The target was GDP-mannose 4,6-dehydratase.

Target sequence: MFSCNGILFNHESPRRGETFVTRKITRSVAKISLGQQEFLELGNLNSKRDWGHAKEYVEAMWLILQQDEPDDFVIATGKFYSVRQFVEYAFDEIGKKIVWEGEGVNEIGKESDTGIVRVKVNPKYYRPTEVEELIGDASKAKKKLGWEPKISLEELVKEMVASDLKLMRGNPMA

Starting minibinder sequence: RERILRRLYDALMQARNEAQEEDAPREVTVYPGKDEDGRPIATVVVRARRVDGEEVEVTITLPRYGDDDQ

Co-folded model of the target and the binder:
Amino acid sequence: MFSCNGILFNHESPRRGETFVTRKITRSVAKISLGQQEFLELGNLNSKRDWGHAKEYVEAMWLILQQDEPDDFVIATGKFYSVRQFVEYAFDEIGKKIVWEGEGVNEIGKESDTGIVRVKVNPKYYRPTEVEELIGDASKAKKKLGWEPKISLEELVKEMVASDLKLMRGNPMA
Amino acid sequence: RERILRRLYDALMQARNEAQEEDAPREVTVYPGKDEDGRPIATVVVRARRVDGEEVEVTITLPRYGDDDQ
């Protein structure tokens, strides 16, 4: 009798801790929408990640529980998106399109309709050894477990922003 | 079963948030076994690393959902 292992790539939900990049973005967008925050500061906008919904990764864990032989599975969506794209989806939920100007530490994101700066790059959030792209190949999990994620990044981001809007409305001021 | 999925979700998110590590893949290990009454169970260990260098390990024990002879 042996163990089965899963290697789970990035998985996000409204329960993600507030200092992690995905929740930092969605929480900040909610606060900006409510007038509680002016802008969001981020590190590397170009890094790309394979982000899935944690509840679907939990379903993969459940399928791994059911296995009768030792095996190892990668759990991932197989798609990757930049931090920039994540930000764009998050602002879309509050009805704002972000347009980008400049590059590197001077890059900014503005609301397309008002010109108000909402995103700035701050080098203190750069990680010197940050891997630019992380993507997983879950073809084995699809073939052997029948597991396939159905929730798009856009849907995940919308859920997270909506959740943070509810939370921030309950506490409109610091 | 919904309760099993909920417990897995709670364990996964606990380990992920306690680890403070953004991008390290999370390792999940499943050990099959039986409870005191001989019912099939699984011990699920979720591993992640804290910012202080210690490893976070969340362990839960669950019925094996979908096992033919529960």
């Amino acid at each position: 009798m042996f163990s089965c292992n899963g290697i789970l790539f990035n998985h996000e939900s409204p329960r993600r801790g507030e200092t992690f990049v995905t929740r930092k973005i969605t929480r900040s967008v909610a606060k900006i929408s409510l007038g509680q925050q002016e802008f969001l500061e981020l590190g590397n906008l170009n890094s790309k990640r394979d982000w899935g919904h944690a509840k679907e990764y939990v379903e993969a864990m459940w399928l791994i529980l059911q296995q009768d032989e030792p095996d190892d599975f990668v759990i991932a969506t197989g798609k990757f998106y930049s931090v920039r794209q994540f930000v764009e989806y998050a602002f879309d939920e509050i009805g704002k399109k972000i347009v980008w100007e400049g590059e590197g530490v001077n890059e900014i994101g503005k609301e397309s309709d008002t010109g108000i700066v909402r995103v700035k790059v701050n080098p203190k959030y750069y990680r010197p050894t940050e891997v630019e792209e992380l993507i997983g190949d879950a073809s084995k999990a699809k073939k052997k477990l029948g597991w396939e994620p159905k929730i798009s990044l856009e849907e995940l981001v919308k859920e997270m922003v909506a959740s943070d809007l509810k939370l921030m409305r309950g506490n409109p001021m610091a | 079963r919904e309760r099993i999925l909920r417990r897995l979700y709670d364990a996964l998110m606990q380990a992920r948030n306690e680890a403070q590590e953004e991008d390290a893949p999370r390792e999940v290990t499943v050990y099959p076994g039986k409870d005191e009454d001989g019912r099939p169970i699984a011990t699920v260990v979720v591993r992640a690393r804290r910012v202080d260098g210690e490893e976070v390990e969340v362990t839960i024990t669950l019925p094996r959902y979908g096992d033919d002879d529960q």

All structures were modeled, and every effect on binding is a computed estimate that has not been tested by experiment.

The first mutant replaced binder Arg6 with Lys and came out level with the starting sequence in the prediction. Neither side chain at this helix position held a steady contact with the target, which probably explains why exchanging one positive charge for another mattered little. Arg6 stayed.

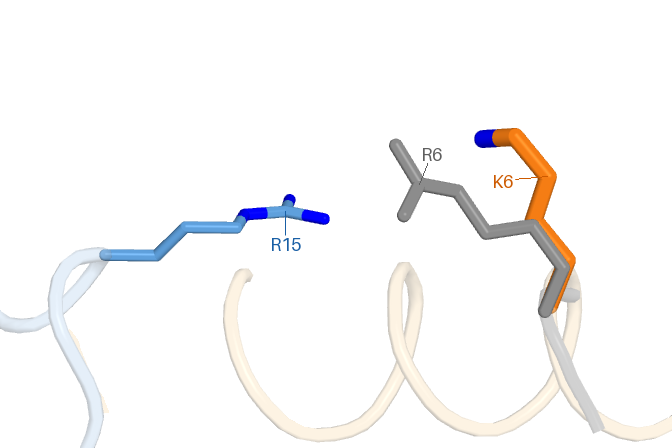
Arg6 to Lys, with the old side chain in gray, the new one in orange and target Arg15 in blue. Each close-up shows one of several predicted models, with close polar atoms joined by dashes; a bond that most other predictions lack is treated as absent in the text.

Binder Val28 to Leu, together with Leu62 to Tyr, came out behind the parent sequence in the prediction. Val28, in the first strand, had made a backbone hydrogen bond with target Gly6 and packed against target Leu8 and Met61. Leu62, in the third strand, had only grazed target Leu65. The mutant could not be placed reliably on the target, so there were no new contacts to show which larger side chain was responsible. Both were dropped.

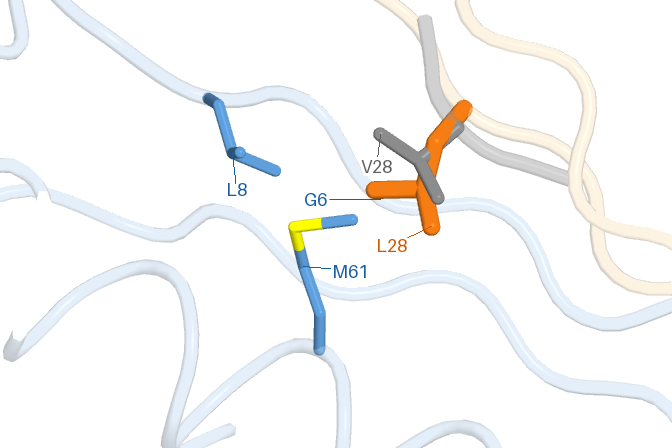
Val28 to Leu, with target Gly6, Leu8 and Met61.

With binder Asp10 to Pro and Glu21 to Asp, the prediction was essentially unchanged. Helix residue Asp10 had formed a salt bridge with target Arg15, which proline only brushed. In the following loop, the shorter Asp21 lost the salt bridge from Glu21 to target Arg127. Neither ion pair appeared essential in this setting, and the parent sequence was retained.

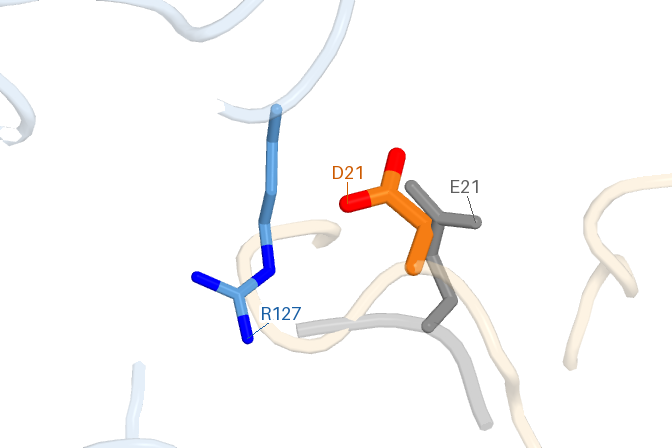
Glu21 to Asp, with target Arg127.

Binder Tyr9 to Asp came out ahead in the prediction. From the helix, tyrosine had hydrogen-bonded to target Ser13 and lain against target Arg15, Ala54, Lys55 and Val58. Aspartate kept the Val58 contact and formed salt bridges with target Arg15 and Arg16. A carboxylate seemed to suit these adjacent positive charges well enough to outweigh the lost aromatic packing. This mutant became the parent sequence.

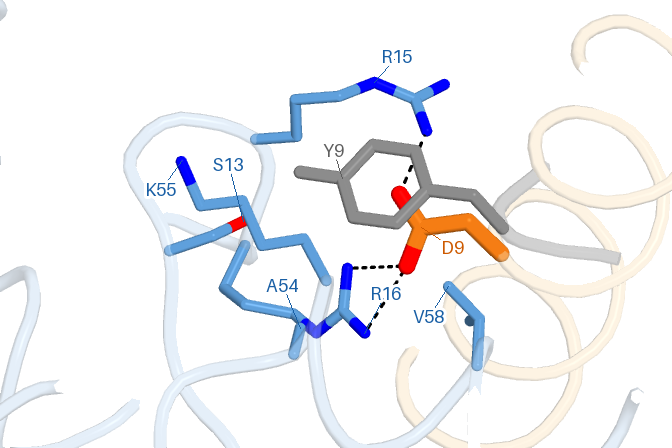
Tyr9 to Asp, with target Ser13, Arg15, Arg16, Ala54, Lys55 and Val58.

Combining binder Arg16 to Ser with Arg26 to Thr put the mutant far ahead in the prediction. On the helix, binder Arg16 had made a salt bridge with target Glu12, bonded to the backbone of target His11 and packed against target Phe20, but it also sat close to the target's own Arg16. Serine instead hydrogen-bonded to target His11 and Arg16. Neighboring binder Asn17 gained hydrogen bonds to target Arg16 and the Arg15 backbone, although binder Asp9 lost its bridge to target Arg16.

In the first strand, Thr26 preserved the backbone pairing with target Leu8 and the packing against target His11. Relief of charge repulsion at position 16 was a plausible explanation, but the replacements were not tested separately. Both were carried forward.

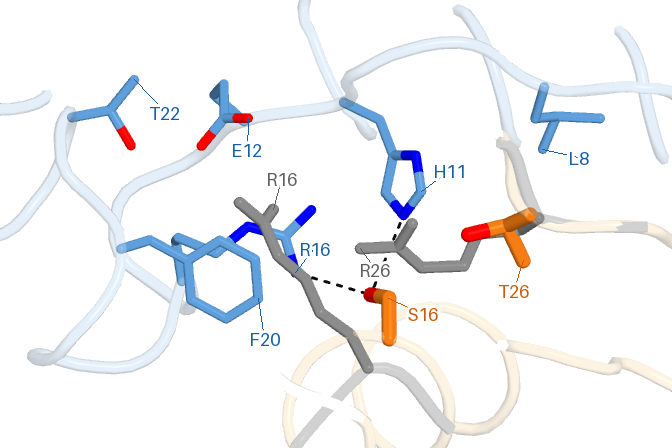
Arg16 to Ser and Arg26 to Thr, with target Leu8, His11, Glu12, Arg16 and Phe20.

The mutant carrying binder Glu21 to Asn and Pro32 to Tyr came out ahead of the parent sequence in the prediction. Loop position 21 made only glancing contacts before and after. In the first strand, Pro32 had rested on target Phe2 alone, whereas tyrosine reached target Phe2, Ser3, Cys4 and Leu65 and hydrogen-bonded to the backbone of target Ile64. Replacing proline also freed a backbone amide, which generally suits a strand. The gain could not be assigned to either replacement alone, and both entered the parent sequence.

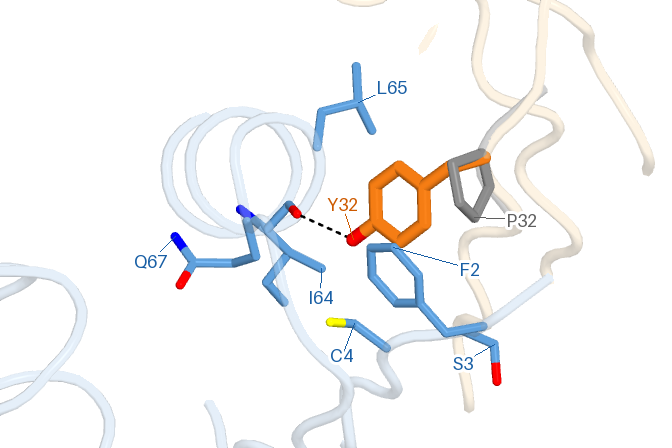
Pro32 to Tyr, with target Phe2, Ser3, Cys4, Ile64 and Leu65.

Binder Gln14 to Lys with Tyr32 to Ile came out even in the prediction. Helix position 14 had no lasting target contact in either form. Ile32 gave up the wider reach of tyrosine but still packed against target Phe2 and made a backbone hydrogen bond with it. That strand pairing may have made up for the missing ring. Neither replacement was kept.

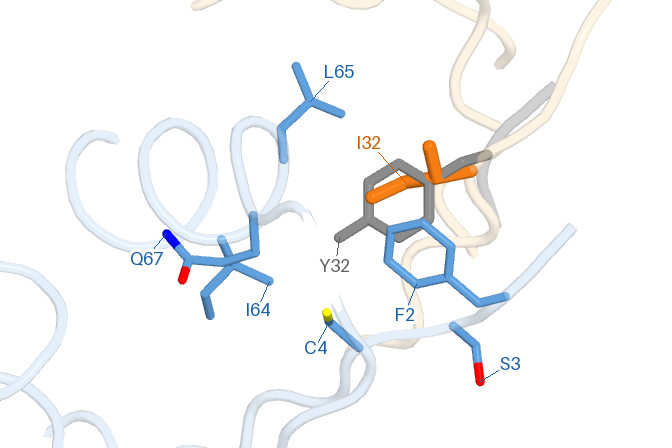
Tyr32 to Ile, with target Phe2, Ser3, Cys4, Ile64 and Leu65.

When binder Asp23 to Pro accompanied Tyr32 to Ile, the mutant fell behind in the prediction. Loop residue Asp23 had formed salt bridges with target Arg49 and Arg127 and a hydrogen bond with target Thr129. Proline only packed against target Phe20. Adjacent binder Glu22 gained a bridge to target Arg49 but lost its contacts with target Asn10, Phe20 and Val21. Because Ile32 behaved as in the preceding mutant, the disturbed loop was the likelier cause. The pair was discarded.

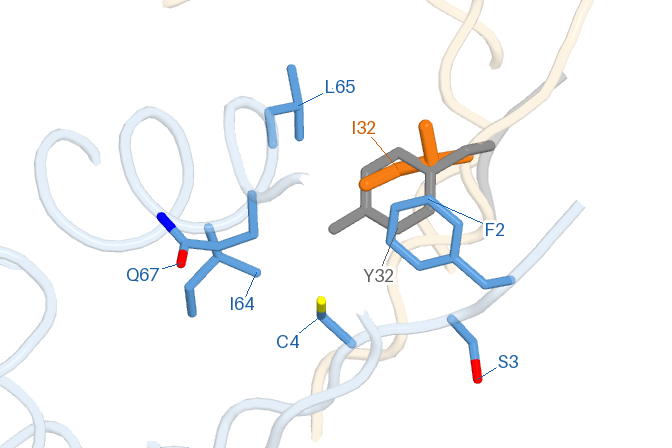
Tyr32 to Ile in this mutant, beside target Phe2, Cys4, Ile64 and Leu65.

Binder Tyr65 to Phe made no appreciable difference to the prediction. This loop tyrosine had only skimmed target Gln66 and Asp68, and phenylalanine still skimmed Gln66. The hydroxyl apparently contributed little, and Tyr65 remained.

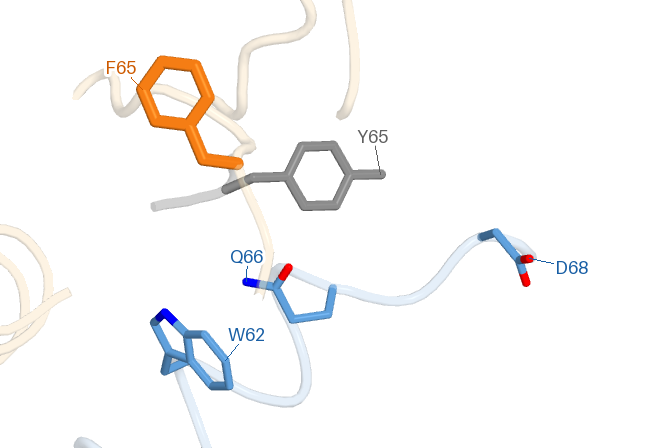
Tyr65 to Phe, with target Trp62, Gln66 and Asp68.

The prediction placed binder Asn21 to Trp plus Asp23 to Lys behind the parent sequence. Despite its size, Trp21 made only slight contact with target Phe20, much as asparagine had. Lys23 lost the salt bridges to target Arg49 and Arg127 and the hydrogen bond to target Thr129, leaving only faint contacts. A positive side chain probably fitted poorly near two arginines, although a cost from tryptophan could not be excluded. Neither loop replacement was retained.

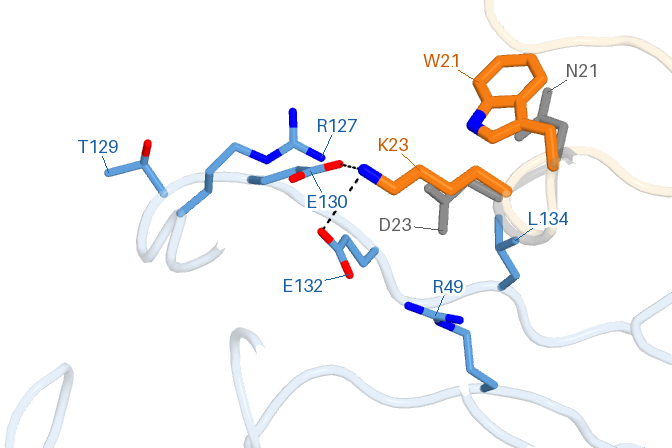
Asp23 to Lys and Asn21 to Trp, with target Arg49, Arg127, Thr129 and Glu130.

Binder Arg1 to Tyr came out level in the prediction. At the amino terminus, both side chains lay against target Trp62, suggesting that an aromatic ring and the long arginine chain covered the indole about equally well. Arg1 stayed.

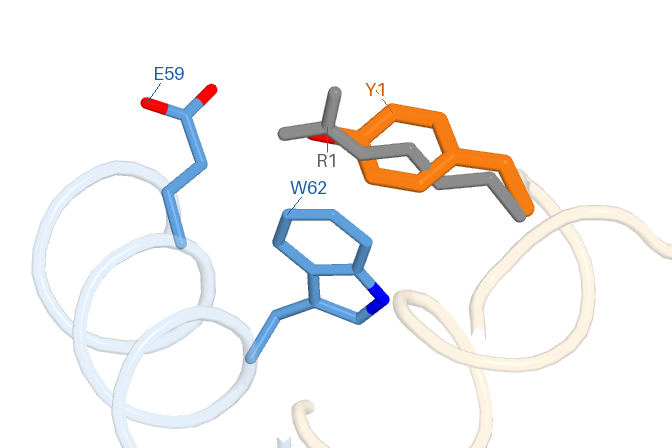
Arg1 to Tyr, with target Glu59 and Trp62.

A mutant with binder Asp23 to His and Ala42 to Phe roughly tied with the parent sequence in the prediction. Histidine lost both salt bridges but packed against target Arg127. In the second strand, Phe42 turned a marginal contact with target Leu65 into hydrophobic packing. Either histidine was an adequate substitute or phenylalanine offset its cost, and the contacts did not settle which. The parent sequence was kept.

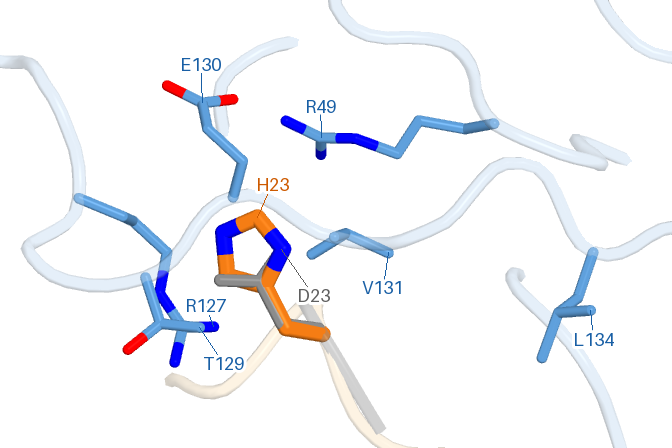
Asp23 to His, with target Arg49, Arg127, Thr129 and Glu130.

Binder Thr29 to Pro, paired with Tyr32 to Ile, left the prediction about where it was. Proline removed a hydrogen bond to target Asn5 and only lightly touched target Cys4 and Asn5, while Ile32 again paired with the backbone of target Phe2. Proline often disrupts a strand, but the flanking backbone bonds from binder Val28 and Val30 survived, which may explain the tolerance. Neither replacement went forward.

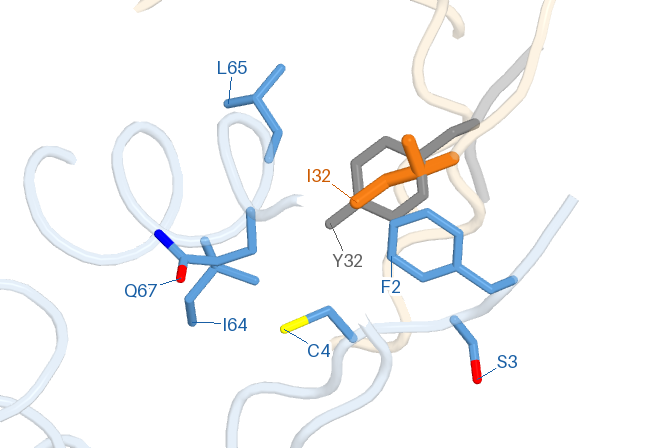
Tyr32 to Ile, shown among target Phe2, Ser3, Cys4, Ile64 and Leu65.

For binder Thr26 to Ile, the prediction came out even. Both beta-branched residues maintained the backbone hydrogen bond with target Leu8. Isoleucine packed against target His11, which threonine no longer did in the parent sequence, but binder Ser16 lost its hydrogen bond to that histidine. These changes may have canceled, and Thr26 remained.

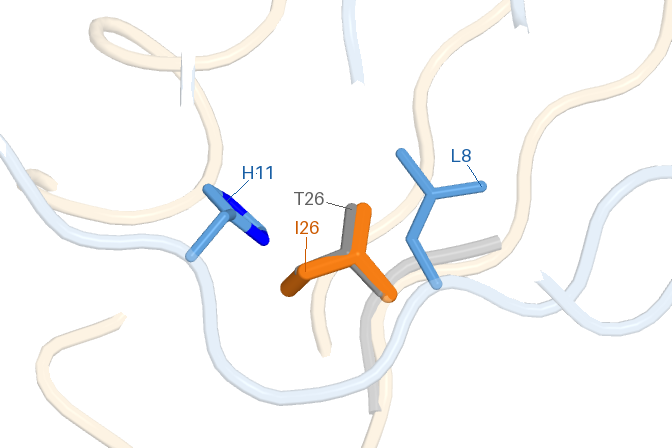
Thr26 to Ile, with target Leu8 and His11.

Binder Val28 to Leu, on its own, came out on a par with the parent sequence in the prediction. Leucine kept the backbone bond to target Gly6 and the packing against target Met61, while trading contact with target Leu8 for packing against Gly6 and Ile64. This tolerance suggested that the earlier setback alongside Leu62 to Tyr arose from the tyrosine or the combination, although the parent sequence had since changed. Val28 was retained.

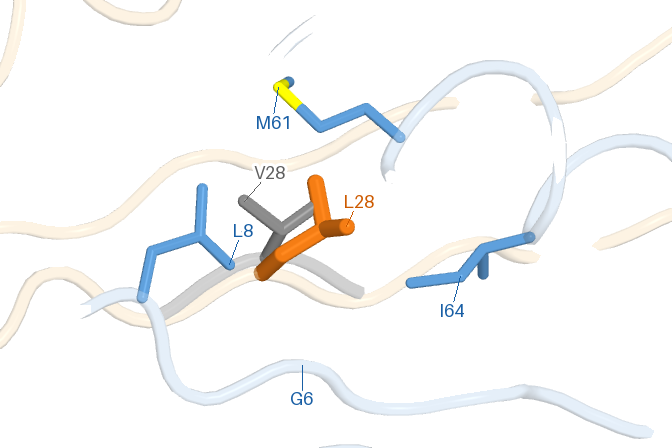
Val28 to Leu, with target Gly6, Leu8, Met61 and Ile64.

The best design carried Tyr9 to Asp, Arg16 to Ser, Glu21 to Asn, Arg26 to Thr and Pro32 to Tyr. It came out far ahead of the start in the prediction, with a confidently modeled interface.

Final sequence: RERILRRLDDALMQASNEAQNEDAPTEVTVYYGKDEDGRPIATVVVRARRVDGEEVEVTITLPRYGDDDQ

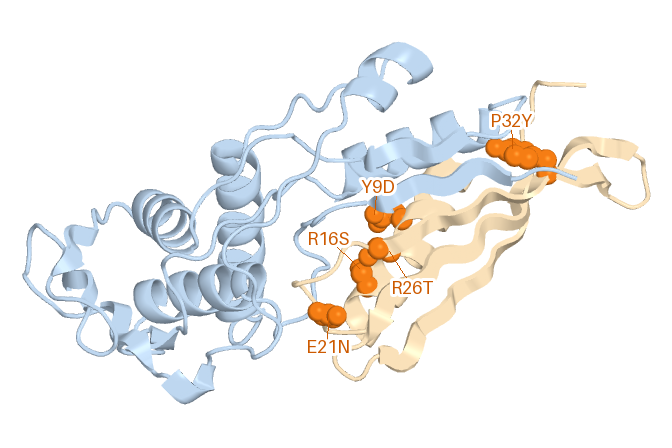
The final complex, with the target in pale blue, the binder in pale orange and side chains that differ from the start as orange spheres.

Overall, the predictions favored a binder strand whose backbone at positions 26, 28 and 30 paired with target Leu8, Gly6 and Cys4. Aliphatic side chains suited positions 28 and 30, and either tyrosine or isoleucine at 32 covered target Phe2. On the helix, binder Ile4, Leu5, Leu8 and Leu12 supplied hydrophobic packing around target Val58, Met61 and Trp62, though these were never varied.

Near target Arg15 and Arg16, the predictions favored an acidic residue at binder position 9 and a small polar one at 16, the latter tested only together with Thr26. Binder Asp23 complemented target Arg49 and Arg127. The features to avoid, each inferred from paired replacements, were positive charge at binder positions 16 and 23, proline at 23, and tyrosine at 62 alongside Leu28.